Sixteen-free reading of an interface: minibinder mutations against a Pseudomonas acetyltransferase

Target, a GNAT family N-acetyltransferase from Pseudomonas: MTPFRIRDLENTDVEALLAFEIHNREWFESHIDARDPAFYSGTGVTDHIESYLADFAAGAWHPFVIEDSNGRIVGRANLKSIHSPHGCAEVGYRIDQRVCGQGLATQALQHLIEAARVRWELTQLVAYVYERNVGSRKVLERCGFVPDALSGSEEIEGGGRFVLSI

Starting binder, 89 residues: SILSGMSPAQLAELRRLIERFENGDPDDPELRRAFLRKMKRHRRSMRRLRAALVYGEPIGDALDDRDARLLRRMFRLYDPDFFQALVDR

A model of the two together, with the target as the first chain:
């Protein structure tokens, strides 16, 4: 049974996305860099969504949300910096603290891989992850990502670059 | 080139941010805010620049290899979507 749904971000998601980001603010800030405080408002999230949807329309980004059975947003997933001439994109996701450990990150990443292959006809995905983020590293490895030793060592302090050929 | 879409003023602003990053405190909240404002104000140019850095593409002549390395570090430290969020504990 899959109680969660992954779909495209929509301009009507302002309230649900704001609630998700507020509820997880301390959790995310404890592990990754903080957003501008102005983001945490109706106006801030509206501007954010408009920017992401503009990038989607330009073919540079593909933003998704993850909903529970009640329609609450419990995660985000993105194809980022889609670069069609080289067939590449980056991947990213954020999962609500309360639903971690239920396979949602794996499902999100699998959804991104499918979209990259089918919608965007890409051939390579890239992810960056801090060394201390063991959970995300395991998710990446489970989905076939491998360390990319060819990257410059100065690019990532305390983290690594992972790649998947698709 | 990626940088050909930037005005001389935009490029000068970017170089000043890079200089502040190198010579100042990387944890300075004003520097982070300035970088994020530039990303928002010049979304297409900054996203193209980020993509070029991620994929190892030439940036053009206006930024040397040192500036490119510093800018890559700035994207890593200031772009909240650059690294994966935690999934599990």
């Amino acid at each position: 049974m899959t109680p969660f749904r992954i779909r495209d971000l929509e301009n009507t998601d302002v309230e649900a996305l704001l609630a998700f980001e507020i509820h997880n603010r301390e959790w995310f800030e404890s592990h990754i860099d903080a957003r501008d405080p102005a983001f945490y408002s109706g106006t801030g999230v509206t501007d954010h969504i408009e920017s992401y949807l503009a990038d989607f329309a330009a073919g540079a980004w593909h933003p998704f949300v993850i909903e529970d059975s009640n329609g609450r947003i419990v995660g985000r997933a993105n194809l980022k910096s889609i670069h069609s001439p080289h067939g590449c994109a980056e991947v990213g996701y954020r999962i609500d603290q309360r639903v971690c450990g239920q396979g949602l990150a794996t499902q999100a990443l699998q959804h991104l891989i499918e979209a990259a292959r089918v919608r965007w006809e890409l051939t390579q995905l890239v992810a960056y992850v801090y060394e201390r983020n063991v959970g995300s590293r395991k998710v990446l490895e489970r989905c076939g990502f491998v360390p990319d030793a060819l990257s410059g060592s100065e690019e990532i302090e305390g983290g690594g670059r992972f790649v998947l050929s698709i | 080139s990626i940088l050909s879409g930037m005005s001389p003023a935009q490029l000068a602003e970017l170089r000043r941010l890079i200089e502040r990053f190198e010579n100042g405190d990387p944890d300075d909240p004003e520097l982070r805010r300035a970088f994020l404002r530039k990303m928002k104000r010049h979304r297409r140019s900054m996203r193209r620049l980020r993509a070029a850095l991620v994929y190892g593409e030439p940036i053009g002549d206006a930024l040397d290899d040192r500036d490119a390395r510093l800018l890559r570090r700035m994207f890593r430290l200031y772009d909240p979507d650059f690294f994966q969020a935690l999934v599990d504990r």

The site spans target strands around K80, E90, Y93 and Y128, a helix bearing D55, and neighbouring loops. The binder meets it mainly through helix 3 and its C-terminal loop. All structures and binding effects here are a model's predictions, not measurements.

Mutated residues belong to the binder, and the residues they contact belong to the target. Each variant is compared with the baseline, the best design so far.

Problem 1. Y55, in helix 3, hydrogen-bonds to the backbone of S81, A89 and E90 and packs against H83 and C88, among others. Which way does predicted affinity move with Y55→H? Solution. Upward, making this the baseline. Histidine keeps the S81 bond and rests on C88 and A89, while the binder's A51 now reaches target S81. The smaller ring may let the helix sit closer.

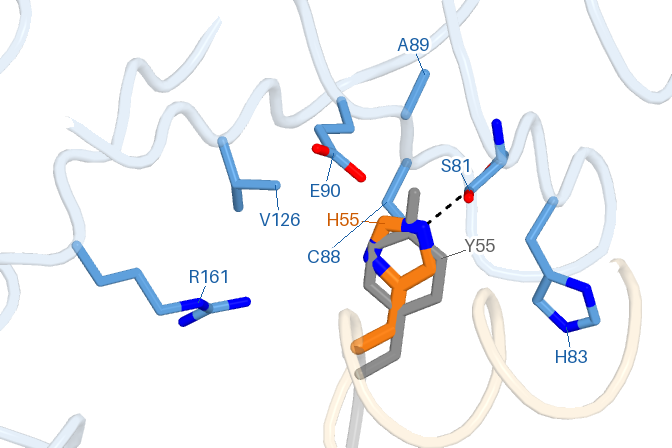
Y55→H near target S81, C88 and A89, with the old side chain gray, the new one orange and target residues blue. Throughout, dashed lines are the polar contacts of just the one model drawn; the discussion ignores those that don't recur across predictions.

Problem 2. V87, in the C-terminal loop, touches W27, I95, Q97 and C100. Does V87→L favour or disfavour complex formation in the model? Solution. It disfavours it, so valine stays. Leucine trades those partners for H31, perhaps fitting poorly where valine sat.

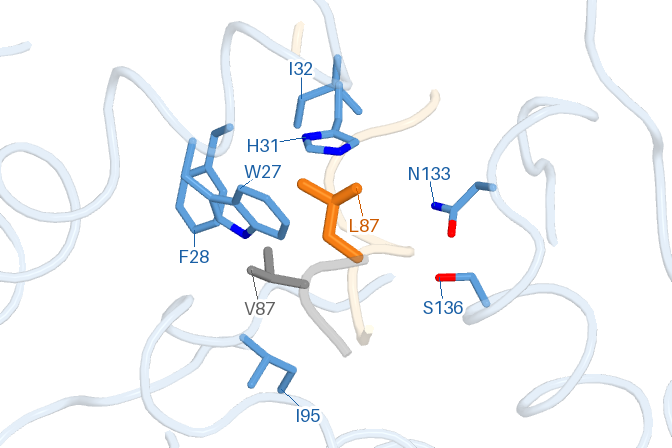
V87→L near target W27, H31 and I95.

Problem 3. R47, in helix 3, forms a salt bridge with D55 and packs on W61; E57, in the following loop, hydrogen-bonds to H86. Classify R47→G/E57→L by predicted affinity. Solution. Affinity-enhancing, and both mutations carry forward. Glycine makes no steady contact, while leucine lies against H83 and H86. Nonpolar packing on these rings may outweigh the lost bridge, though the mutations are not separated here.

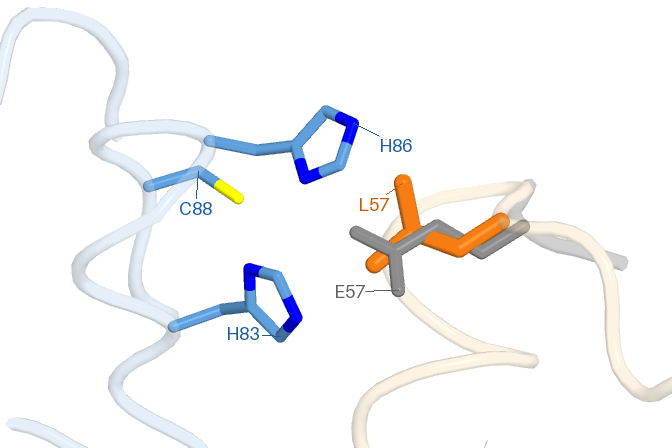
E57→L near target H83, H86 and C88.

Problem 4. V54, in helix 3, packs against E90 and Y128, and loop residue P80 against R35. Where does V54→M/P80→D take predicted affinity? Solution. Sharply downward, and the baseline stands. Methionine loses valine's packing and the backbone bond to R161. Aspartate still touches R35 and adds a bond to the D36 backbone. Poor fit at 54 or a loop loosened without proline could be responsible.

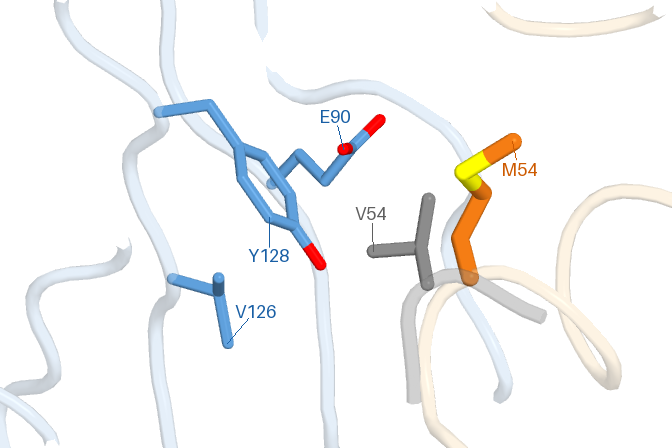
V54→M near target E90, V126 and Y128.

Problem 5. Besides its packing, V54 makes backbone hydrogen bonds to Y128 and R161. Is the modelled complex favoured by V54→S? Solution. It is disfavoured, and valine remains. Serine keeps those bonds and adds its own to E90 and Y128, but no longer packs on Y128. Nonpolar contact with the ring seems worth more than extra hydrogen bonds.

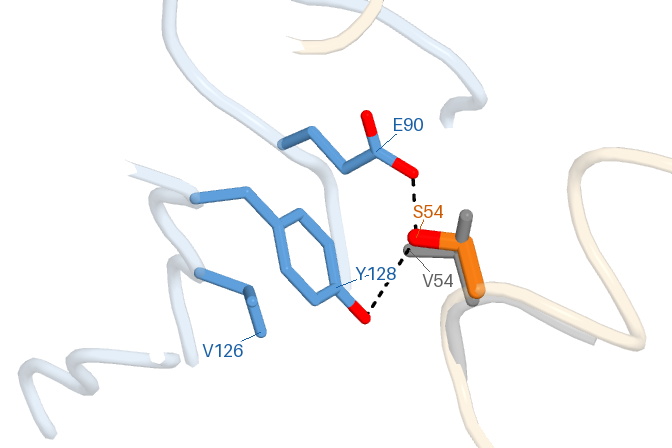
V54→S near target E90, V126 and Y128.

Problem 6. In the C-terminal loop, Q84 only grazes I32, G92 and Y93, while V87 now sits against Y93, G135, S136 and V139. Is Q84→P/V87→L predicted to be affinity-enhancing, affinity-reducing or neutral? Solution. Neutral, and neither is adopted. Proline packs on Y128 and leucine on H31, while the binder's V54 and F82 lose their packing on Y128. Gains and losses may cancel.

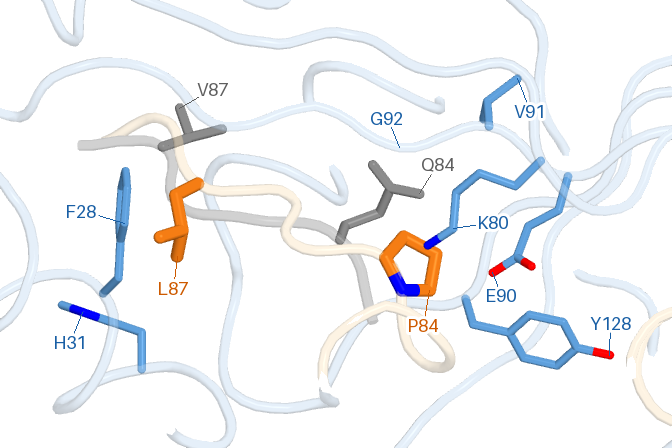
Q84→P/V87→L near target H31, G92 and Y128.

Problem 7. Q84 is still loosely engaged, and L86 touches F28 and H31. Which direction does computed affinity take with Q84→I/L86→N? Solution. Upward, and the pair joins the baseline. Isoleucine packs on Y93 and L140, with its backbone bonded to Y128 and N133. Asparagine lies against H31 and N133. A hydrophobic anchor at 84 is a plausible cause, but asparagine may share the credit.

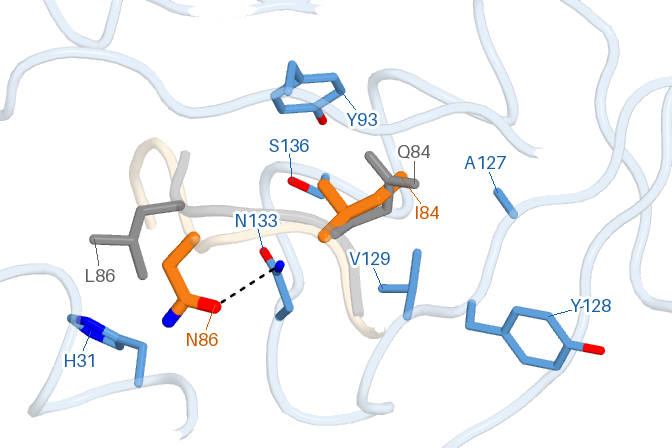
Q84→I/L86→N near target H31, Y93, Y128 and N133.

Problem 8. Loop residue F82 rests on Y128, and I84 on Y93 and L140. Is predicted complex formation favoured by F82→L/I84→L? Solution. Disfavoured, so both are dropped. L82 still touches Y128, and L84 keeps isoleucine's contacts while adding G92 and S136. These contacts do not explain the decline; the lost aromatic ring or altered branching might.

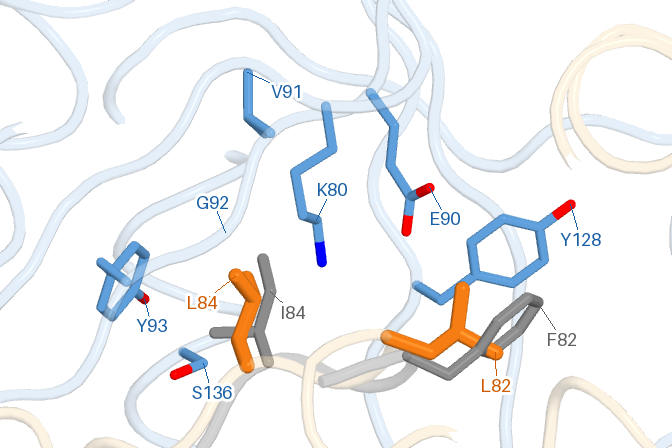
F82→L/I84→L near target G92, Y93, Y128 and S136.

Problem 9. R50, in helix 3, forms a salt bridge with E90 and a hydrogen bond with S81, close to the like-charged K80. L77, in helix 4, brushes D33 and I156. Classify the predicted effect of R50→F/L77→I. Solution. Strongly affinity-reducing, and neither is kept. Phenylalanine merely packs on S81, and isoleucine remains peripheral. Losing the partner for E90 is the likelier cause.

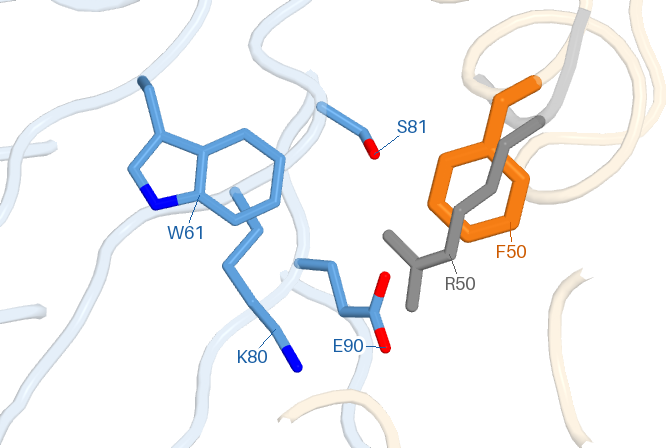
R50→F near target W61, K80, S81 and E90.

Problem 10. V54 packs on E90 and Y128, and loop residue F83 on Y128, V129 and Y130. How does modelled affinity move with V54→L/F83→A? Solution. Far downward, leaving the baseline unchanged. Leucine keeps Y128 but loses E90, and alanine reaches only Y130. Removing the large ring probably costs packing, although leucine may also fit badly.

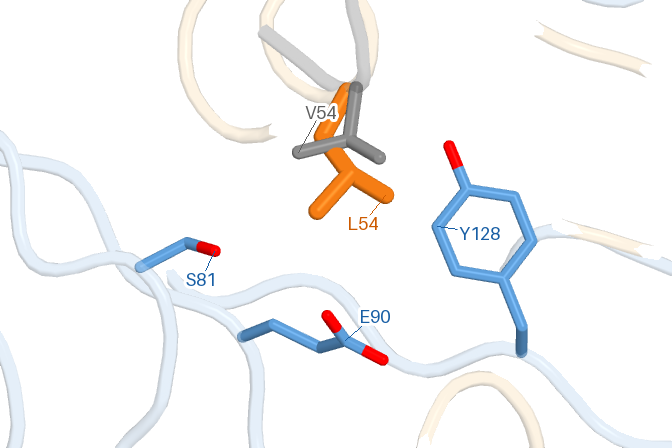
V54→L near target S81, E90 and Y128.

Problem 11. With I84 and N86 in the binder, V87 touches Y93, I95 and G135. Is the predicted complex now favoured or disfavoured by V87→L? Solution. Neither, and valine is retained. Leucine shifts to H31 and N133. Its cost apparently depends on the surrounding loop, but it offers no gain in any setting tried.

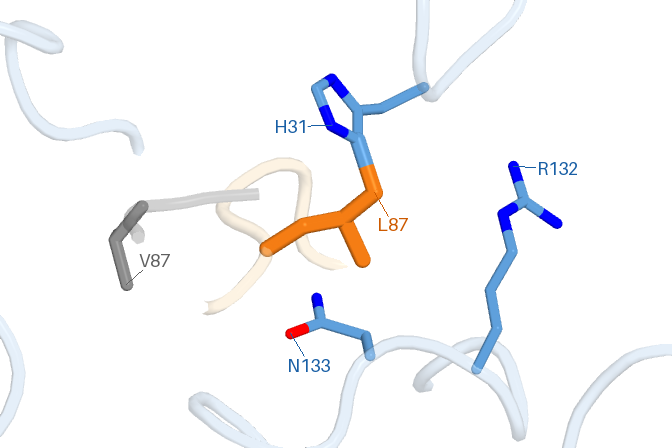
V87→L near target H31, R132 and N133, with the old binder laid onto the new pose.

Problem 12. I84 packs on Y93 and L140 and makes backbone bonds to Y128 and N133. How should I84→S be classified in the model? Solution. Affinity-reducing, so isoleucine stays. Serine keeps the Y128 bond and adds one to the V91 backbone, but loses the packing and the N133 bond. This single mutation suggests that nonpolar bulk matters here.

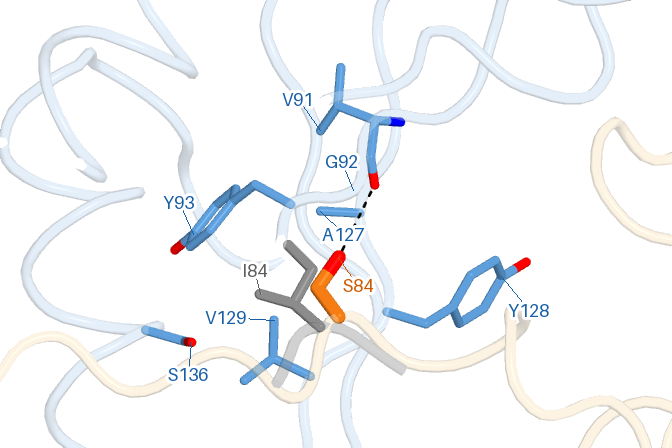
I84→S near target V91, Y93 and Y128.

Problem 13. G47, in helix 3, has no lasting contact with the target. Which way does G47→R move predicted affinity? Solution. Upward, giving a new baseline. Arginine regains the D55 salt bridge and W61 packing, and it generally suits a helix better than glycine. This implies that E57→L supplies the gain in variant 3, despite the glycine.

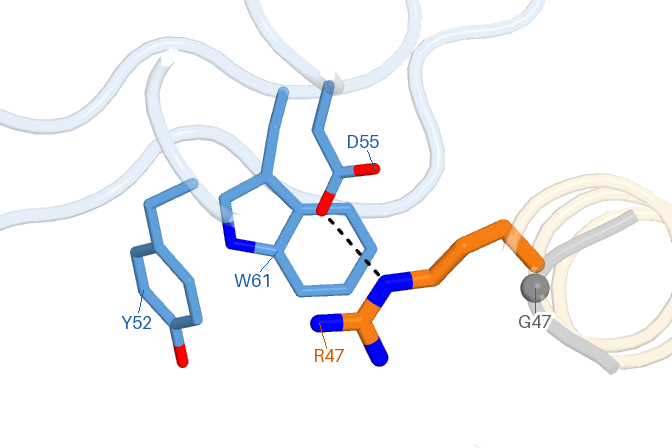
G47→R near target Y52, D55 and W61.

Problem 14. In helix 4, R73 packs on I156, and L77 skims D33 and E157. Does R73→L/L77→R favour or disfavour the computed complex? Solution. Neither, and the baseline holds. Leucine touches E155 instead, and the new arginine only grazes D33, forming no salt bridge. These edge positions seem tolerant.

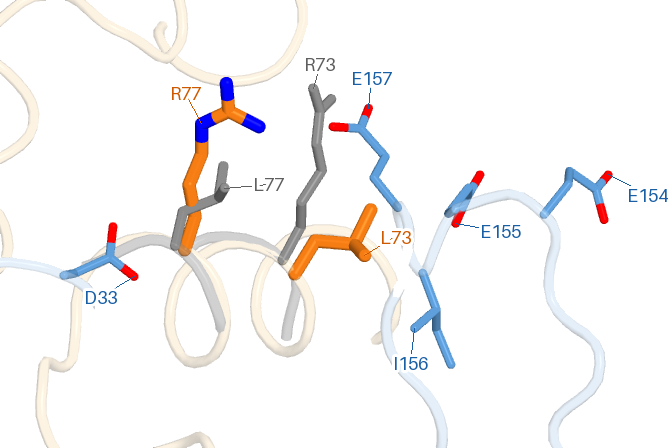
R73→L/L77→R near target D33, E155, I156 and E157.

Problem 15. Loop residue D81 forms salt bridges with R35 and R94 and hydrogen-bonds to Y52. Classify D81→L by expected affinity. Solution. Affinity-reducing, so aspartate remains. Only a backbone bond to K80 survives, and the binder's P80 also loses its contacts. Leucine presumably leaves the target's arginines without a countercharge.

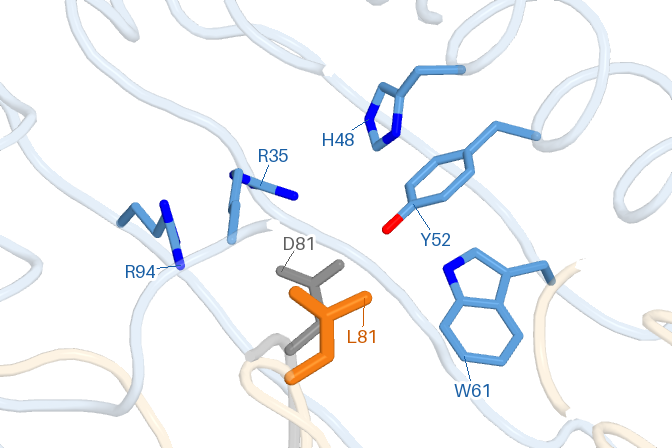
D81→L near target R35, Y52 and R94.

Problem 16. H42, in a loop, makes no steady contact; I84 packs on G92, Y93 and L140, with backbone bonds to Y128 and N133. Where does predicted affinity go with H42→F/I84→P? Solution. Downward, and both are discarded. Phenylalanine also makes no steady contact. Proline, lacking a backbone NH, loses both bonds and touches only Y128. It probably costs more here than in variant 6 because it replaces an anchored isoleucine rather than a loose glutamine.

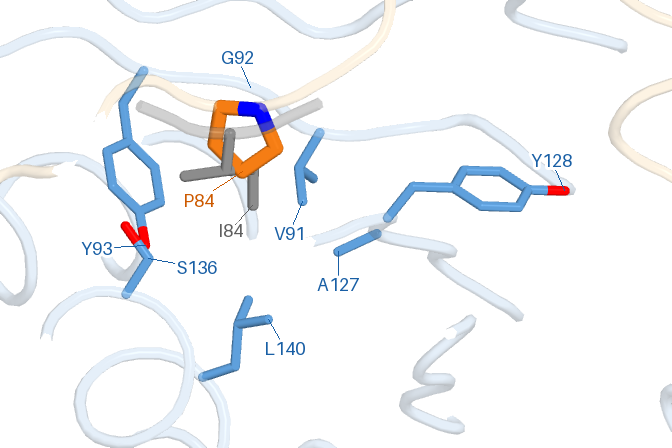
I84→P near target G92, Y93, Y128 and L140.

The best design is variant 13, carrying Y55→H/E57→L/Q84→I/L86→N, with R47 restored. It has a confidently modelled interface and is predicted to bind far better than the start.

Its sequence: SILSGMSPAQLAELRRLIERFENGDPDDPELRRAFLRKMKRHRRSMRRLRAALVHGLPIGDALDDRDARLLRRMFRLYDPDFFIANVDR

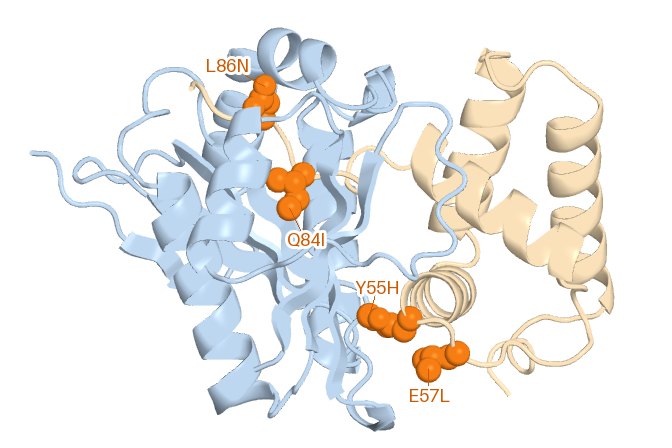
The final complex, target pale blue and binder pale orange, with side chains that differ from the start as orange spheres.

The predictions favour a binder with two main gripping regions. On helix 3, they favour arginines at 47 and 50 facing target D55 and E90, a compact valine at 54 against target Y128, and histidine over tyrosine at 55. Just beyond, leucine at 57 suits the target's H83 and H86.

In the C-terminal loop, they favour aspartate at 81 between target R35 and R94, and isoleucine at 84 against target Y93 and L140, its backbone free to pair with target Y128. Valine suffices at 87. Aromatic rings at 82 and 83 and asparagine at 86 also belong to the best design, though their effects are never isolated.

The predictions argue against removing these charge pairs, putting serine at 54 or 84, or replacing isoleucine 84 with proline. Longer side chains at 54 also look risky, though they appear only alongside other mutations.